# Side-chain changes in a minibinder against an Idiomarinaceae acetyltransferase

The target is an acetyltransferase from Idiomarinaceae, or possibly one domain of it.

Target sequence: MNIRFAKAADMPALTALEYQHYEAEGYPSAFLFQAYRQWPRMFWVAQTNREICGYVLAAPGEAKNEAWIMSALIGADYRGQGVGSILLQHALEELVSQGFKSIQLSVAPENTNALKLYEKLGFVIAERKDNYLGIGEHRVIMCFNASFSTCSNNA

The 65-residue minibinder starts as: MRRYRVISEPERLPVSKRRPDLRLYRFRLEDEDGNEHTLYVLFRGDAPPMLWLYDKNEEVVAIYQ

Predicted complex (target, then binder):
Amino acid sequence: MNIRFAKAADMPALTALEYQHYEAEGYPSAFLFQAYRQWPRMFWVAQTNREICGYVLAAPGEAKNEAWIMSALIGADYRGQGVGSILLQHALEELVSQGFKSIQLSVAPENTNALKLYEKLGFVIAERKDNYLGIGEHRVIMCFNASFSTCSNNA
Amino acid sequence: MRRYRVISEPERLPVSKRRPDLRLYRFRLEDEDGNEHTLYVLFRGDAPPMLWLYDKNEEVVAIYQ
Repeated sequence: MNIRFAKAADMPALTALEYQHYEAEGYPSAFLFQAYRQWPRMFWVAQTNREICGYVLAAPGEAKNEAWIMSALIGADYRGQGVGSILLQHALEELVSQGFKSIQLSVAPENTNALKLYEKLGFVIAERKDNYLGIGEHRVIMCFNASFSTCSNNA
Repeated sequence: MRRYRVISEPERLPVSKRRPDLRLYRFRLEDEDGNEHTLYVLFRGDAPPMLWLYDKNEEVVAIYQ
């Protein structure tokens, strides 16, 4: 398995991966292109035998040295094989090397597998937000701190 | 409308073994001025296909859904 920055030519395969998992609710291909244009060094893919296994997209937050993981998606054929842990750990190491001190994400509180994975990677719960993404769309905000400072959860 | 000529056999790209209805193809095209383009087509079972057209510099020219 190889982890690398996303390329423009990956977007059809990444859109297929989004469609596999989310169908109509997945990120549009145009969003992935925009993210690639704006944050090419914060967009990683995992690949084996020419197949995209998954991706992680991050972006800078409002605060200095803050980043958000905007999406982390592993293809169904590769789930339960440690690909998510390897890819996310790579992304975190890269973000820290780029100078980010605080890396945040949101996750549904019922997504216990993702919560366990993020906790194992060093994320801690920073806040619980009811209706964060709409009525009934509750989220847990988790933070990875590259230093000993407590992550700020400023809305 | 610009016209394009297919100049290669289609290449099937891997997507997912669990979703055989998702089929991604790549085509090499040539426009009327002789400039190469690359077309990706994603078939999604009964849903309309998606298309991506890239120019010779790998810049996206159009996305069709």

The target's site is a largely nonpolar helical surface around Pro12, Ala13, Ala16 and Phe33, bordered by polar residues such as Gln20, Arg37 and Asp77. All structures and binding effects here are calculated, and only experiments could confirm them.

Each mutant is made from, and compared with, the best binder so far, called the template.

## p.Leu22Ser, p.Leu24Gly, p.Tyr54Phe and p.Glu59Asp

What happens when four side chains shrink together?

The mutant is a far poorer predicted binder, with no reliable placement on the target. The changes remove leucines that touch target Pro12, Ala13, Tyr19 and Gln20, and a hydroxyl bonded to target Ala8, but their effects cannot be separated.

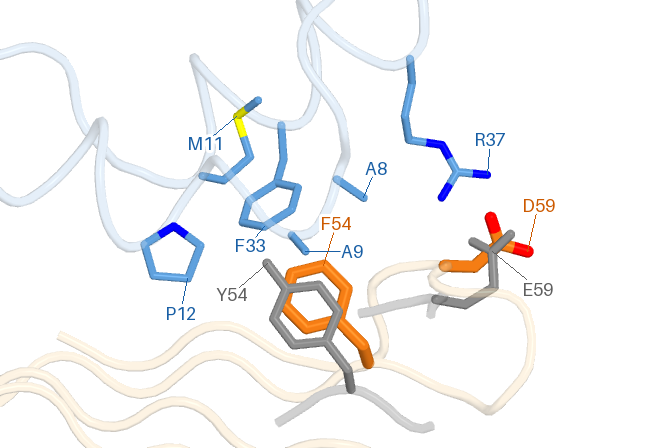
p.Tyr54Phe and p.Glu59Asp near target Ala8, Phe33 and Arg37, with old side chains gray, new ones orange and target residues blue. In every panel, a dashed line is a polar contact in that particular model; the text goes by what most predictions agree on, which may be fewer bonds.

## p.Arg18Ala

Does this loop position need arginine?

Predicted binding is about the same. Packing against target Ala76 and a salt bridge to Asp77 give way to a backbone hydrogen bond with Asp77, so the bridge appears dispensable.

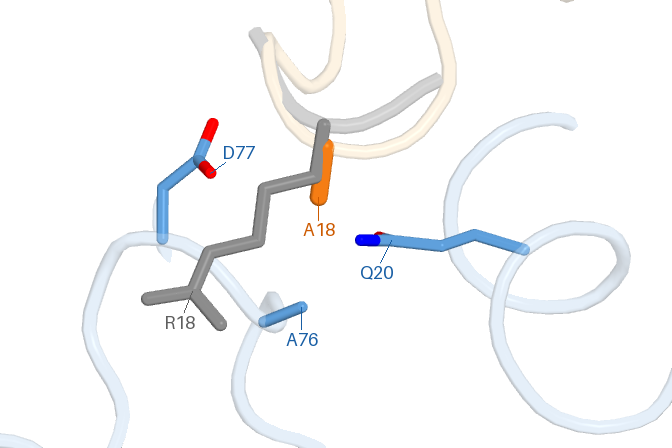
p.Arg18Ala beside target Gln20, Ala76 and Asp77.

## p.Tyr54Ile

Can isoleucine replace an aromatic ring?

The change is expected to reduce affinity. Tyrosine hydrogen-bonds to the target's Ala8 backbone and covers Ala8, Ala9, Pro12 and Phe33. Isoleucine reaches only Phe33, suggesting that hydrophobicity alone is insufficient.

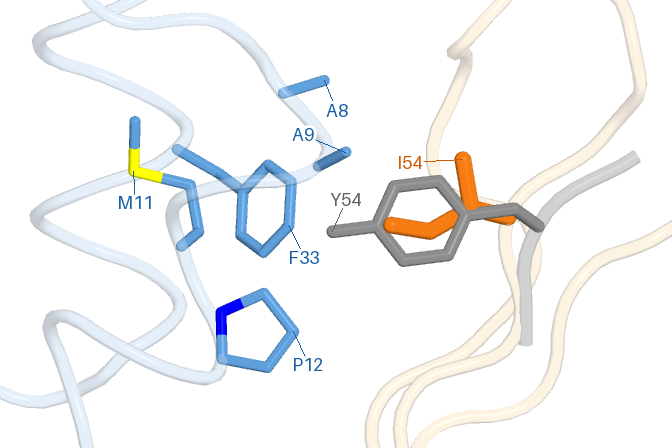
p.Tyr54Ile with target Ala8, Ala9, Pro12 and Phe33.

## p.Leu42Ala

What follows from trimming this third-strand leucine?

The modelled interaction gets weaker. Leucine rests on target Ala16, whereas alanine makes no lasting contact. Binder Leu22 and Gln65 gain contacts, apparently without compensating.

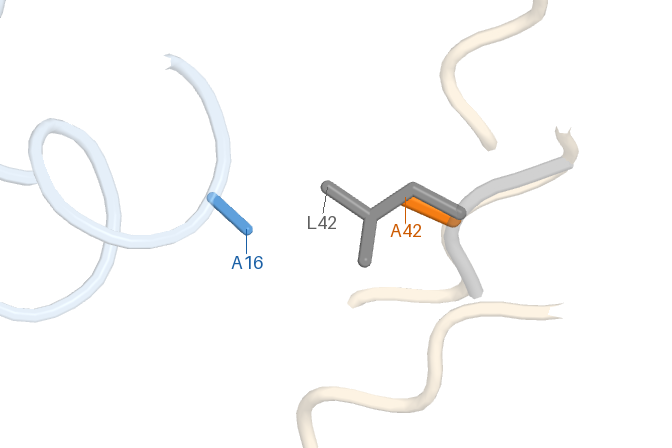
p.Leu42Ala opposite target Ala16.

## p.Leu24Val

How much does one carbon matter in the second strand?

This mutant is predicted to bind far worse, and its position is uncertain. Leucine lies against target Pro12 and Ala13. Valine, shorter and branched nearer the backbone, may fail to fill that space.

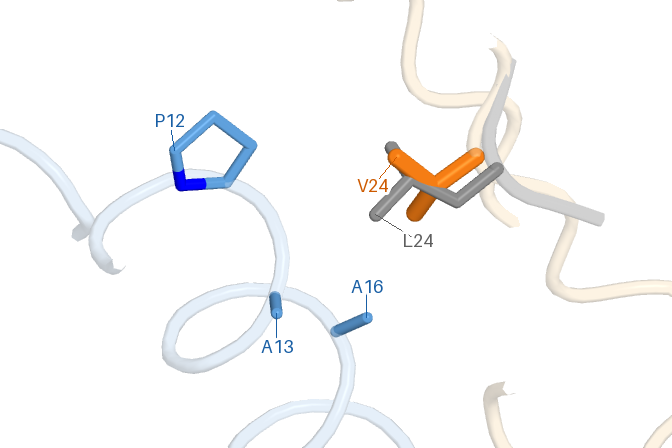
p.Leu24Val near target Pro12, Ala13 and Ala16.

## p.Pro14Ala, p.Val15Ile, p.Leu42Arg and p.Arg44Lys

What if the loop and third strand change together?

The combination is predicted to impair binding severely, leaving no dependable pose. The original residues touch target Glu51, Ala16 and Tyr19. Placing a charge against nonpolar target Ala16 could be costly, though that change is not isolated.

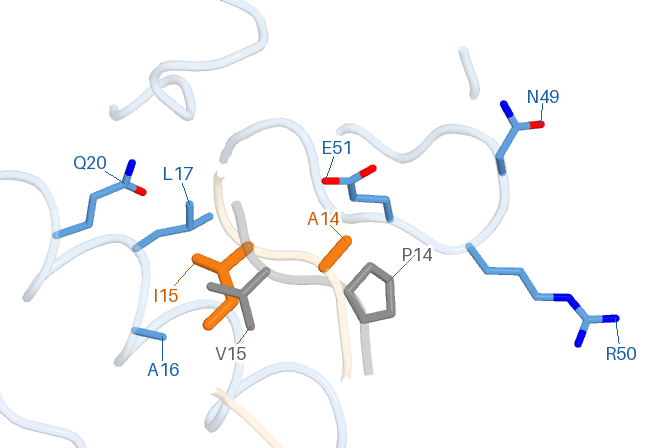
p.Val15Ile and p.Pro14Ala near target Ala16, Leu17 and Glu51.

## p.Val15Lys

Does lysine suit this loop position?

The mutant is a poorer predicted binder. Valine sits against target Ala16, while lysine only grazes target Glu51 and Asp77. Nonpolar packing seems to be surrendered without a salt bridge in return.

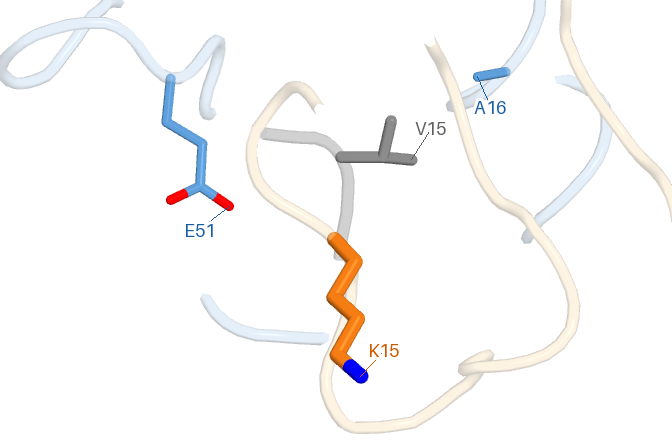
p.Val15Lys with target Ala16 and Glu51.

## p.Lys17Met

What if this side chain stays long but loses its charge?

Expected affinity hardly moves. Lysine's packing and backbone hydrogen bond with target Asp77 are exchanged for methionine's contacts with target Ala16 and Gln20, perhaps an even trade.

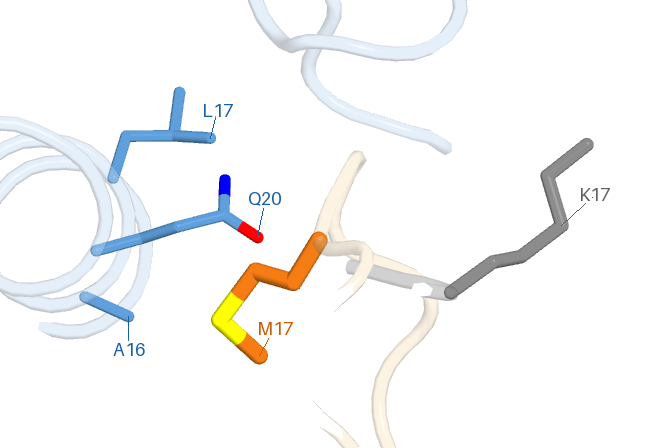
p.Lys17Met near target Ala16, Leu17 and Gln20, with the old binder overlaid on the new pose.

## p.Leu22Lys, p.Tyr40Phe, p.Arg44Glu and p.Tyr54His

How does the sheet respond to new charges and rings?

The modelled interaction gets much weaker, and no trustworthy arrangement emerges. In the template, Leu22 and Arg44 meet target Tyr19, and both tyrosines meet target Pro12. Either patch may be disturbed.

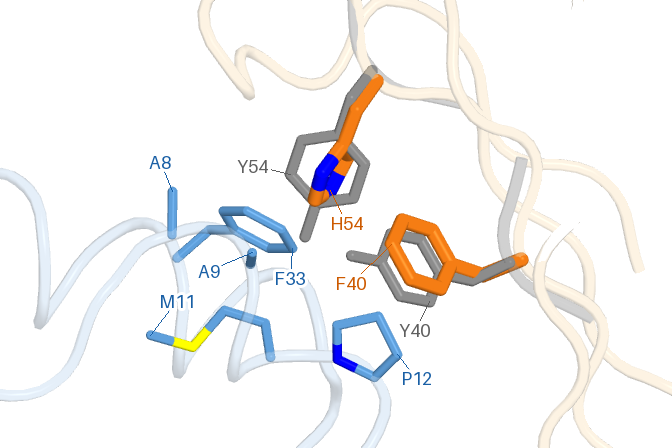
p.Tyr54His and p.Tyr40Phe near target Ala8, Pro12 and Phe33, with the mutant overlaid on the template's pose.

## p.Lys17Ser

Can a small polar residue stand in for lysine?

Predicted binding is essentially unchanged. Serine keeps the backbone hydrogen bond to target Asp77 and adds one through its hydroxyl, while binder Ser16 loses its own bond to that aspartate.

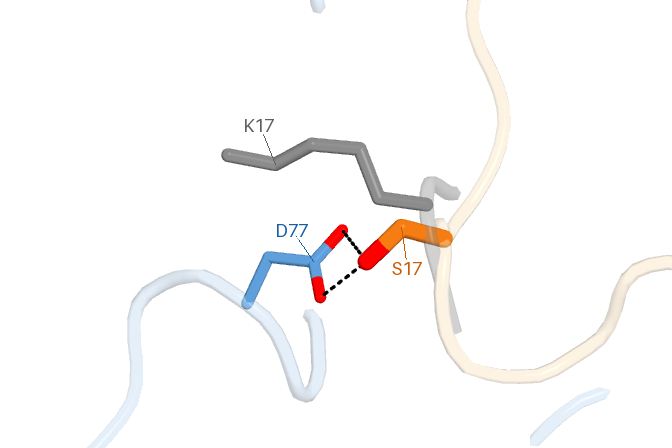
p.Lys17Ser beside target Asp77.

## p.Glu59Asp

What does shortening this acid do by itself?

The modelled interaction holds about steady. Glutamate forms a salt bridge with target Arg37, which aspartate scarcely reaches. Either the bridge contributes little, or a new hydrogen bond from binder Arg18 to the target's Ala76 backbone offsets it.

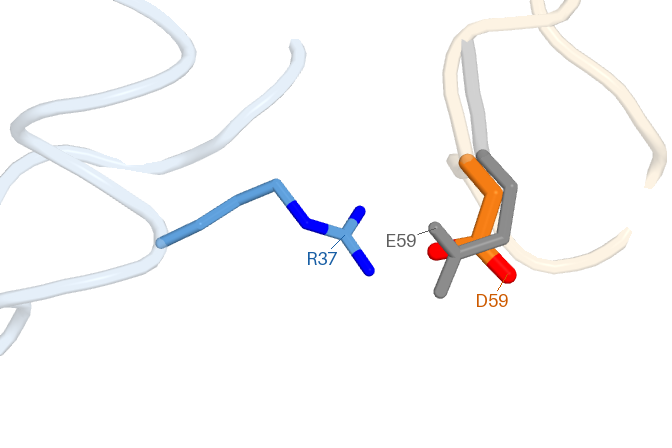
p.Glu59Asp facing target Arg37.

## p.Ser16Ala

What comes of removing this loop hydroxyl?

The change is expected to enhance affinity, and the mutant becomes the template. Serine hydrogen-bonds to target Gln20 and Asp77; alanine simply leans on Gln20. Binder Val15 now also reaches target Ala13 and Leu17, binder Lys17 forms a salt bridge with target Glu51, and binder Arg26 no longer lies near like-charged target Arg50. The loop probably settles more snugly.

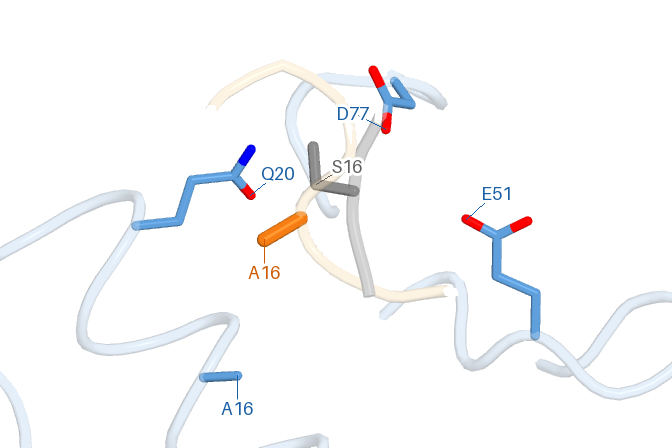
p.Ser16Ala among target Ala16, Gln20, Glu51 and Asp77.

## p.Val60Pro

How does proline fare in this later loop?

The mutant is a comparable predicted binder. Both residues touch target Phe33, so proline's ring seems to supply similar nonpolar surface. Binder Arg26 again approaches target Arg50, and the template keeps valine.

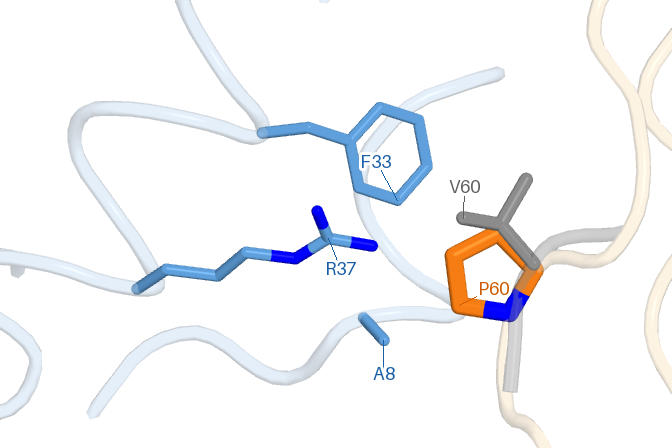
p.Val60Pro near target Ala8, Phe33 and Arg37.

## p.Ala16Glu, p.Arg18Gln, p.Leu24Asn and p.Glu59Arg

What results from redistributing charge and polarity?

These changes are expected to reduce affinity sharply, and the binder cannot be placed with confidence. Asparagine may suit target Pro12 and Ala13 poorly, while the new glutamate and arginine could repel target Asp77 and Arg37, respectively. No single cause is established.

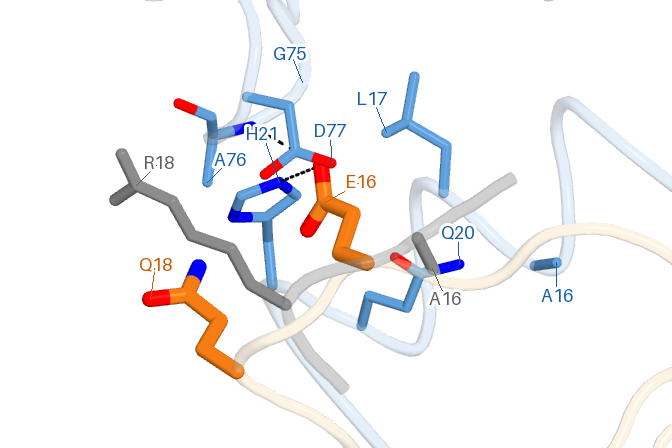
p.Ala16Glu and p.Arg18Gln near target Gln20, Ala76 and Asp77.

## p.Gln65Glu

Does an acid at the binder's C-terminus make a difference?

It is predicted to improve binding and joins p.Ser16Ala in the template. Glutamine has no persistent contact. Glutamate nestles against target Pro28 and Ser29, hydrogen-bonding to the Ser29 side chain and the backbone of Ser29 and Ala30. These residues begin a helix, where free backbone NH groups likely welcome a carboxylate.

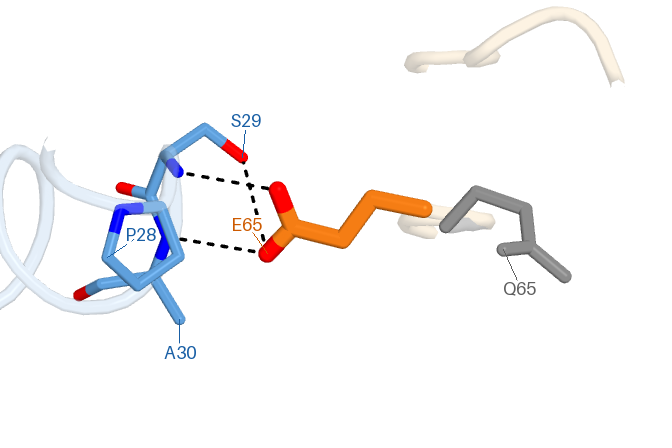
p.Gln65Glu with target Pro28, Ser29 and Ala30.

## p.Arg18Ser

How does serine compare with this arginine?

Expected affinity is similar, so the template stays. Contacts with target Ala76 and the salt bridge to Asp77 disappear, but serine's hydrogen bonds to target Gln20 and Asp77 may serve equally well.

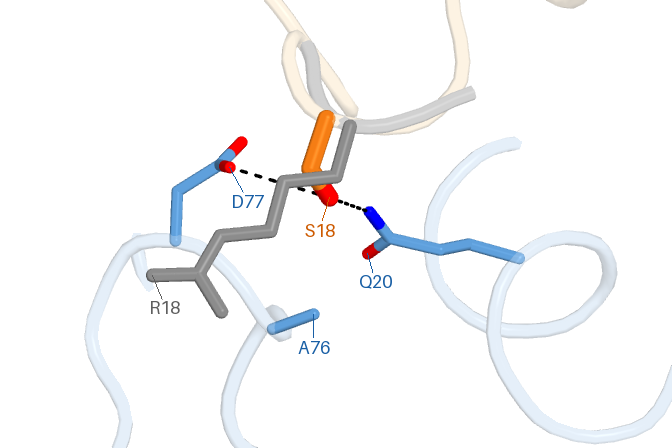
p.Arg18Ser beside target Gln20, Ala76 and Asp77.

## p.Lys17Arg, p.Arg18Ser, p.Glu30Arg and p.Ile63Val

What if that serine comes with three other changes?

This mutant is a better predicted binder, and all four changes are kept. Binder Arg17 retains lysine's salt bridge to target Glu51 and backbone bond to Asp77, adding packing against both and a hydrogen bond to target Tyr78. Binder Ser18 again bonds to target Gln20 and Asp77.

Binder position 30 has no stable contact before or after, and Val63 only brushes target Ser29 and Phe33, whereas isoleucine packs against Phe33. Arg17 is a plausible contributor, but is never tested alone.

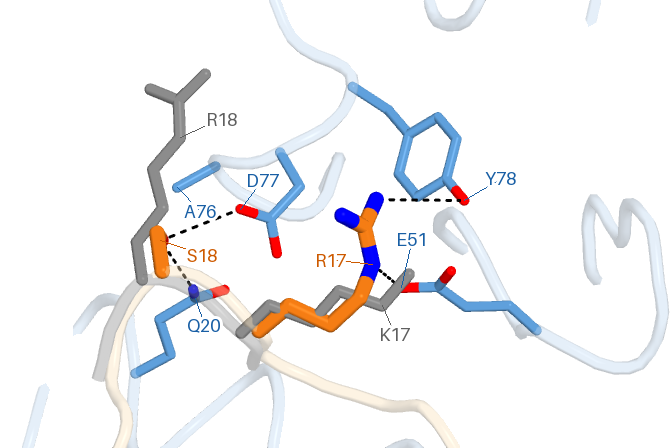
p.Lys17Arg and p.Arg18Ser among target Gln20, Glu51, Asp77 and Tyr78.

## The resulting design

The best design carries p.Ser16Ala, p.Lys17Arg, p.Arg18Ser, p.Glu30Arg, p.Ile63Val and p.Gln65Glu. It is predicted to bind far better than the starting design, with a confidently modelled interface.

Final sequence: MRRYRVISEPERLPVARSRPDLRLYRFRLRDEDGNEHTLYVLFRGDAPPMLWLYDKNEEVVAVYE

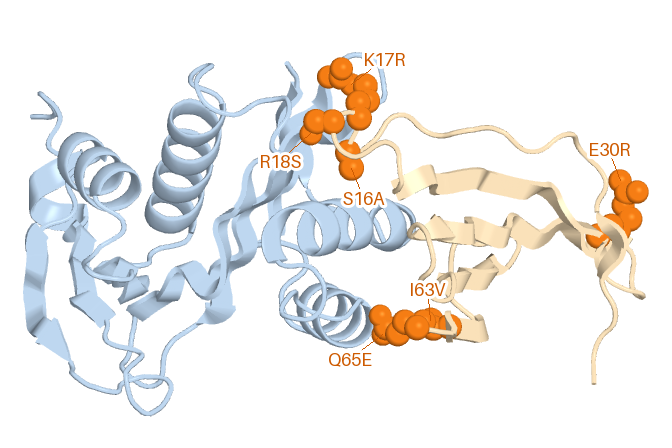
The final complex, with the target pale blue, the binder pale orange and side chains that differ from the start as orange spheres.

## What this target wants from a binder

The predictions favor a well-filled nonpolar center, with binder Val15, Leu24 and Leu42 covering target Pro12, Ala13 and Ala16. Binder Tyr54 spans target Ala8, Pro12 and Phe33 alongside Trp52, whose broad contact goes untested.

At the edges, they favor alanine at binder position 16 and glutamate at 65, against the start of a target helix. Arginine at 17 and serine at 18 fit the polar patch around target Asp77, though both positions tolerate alternatives, and the salt bridges from binder positions 18 and 59 appear optional.

The predictions argue against shortening the central leucines, putting lysine at binder position 15, or replacing binder Tyr54 with a smaller aliphatic residue.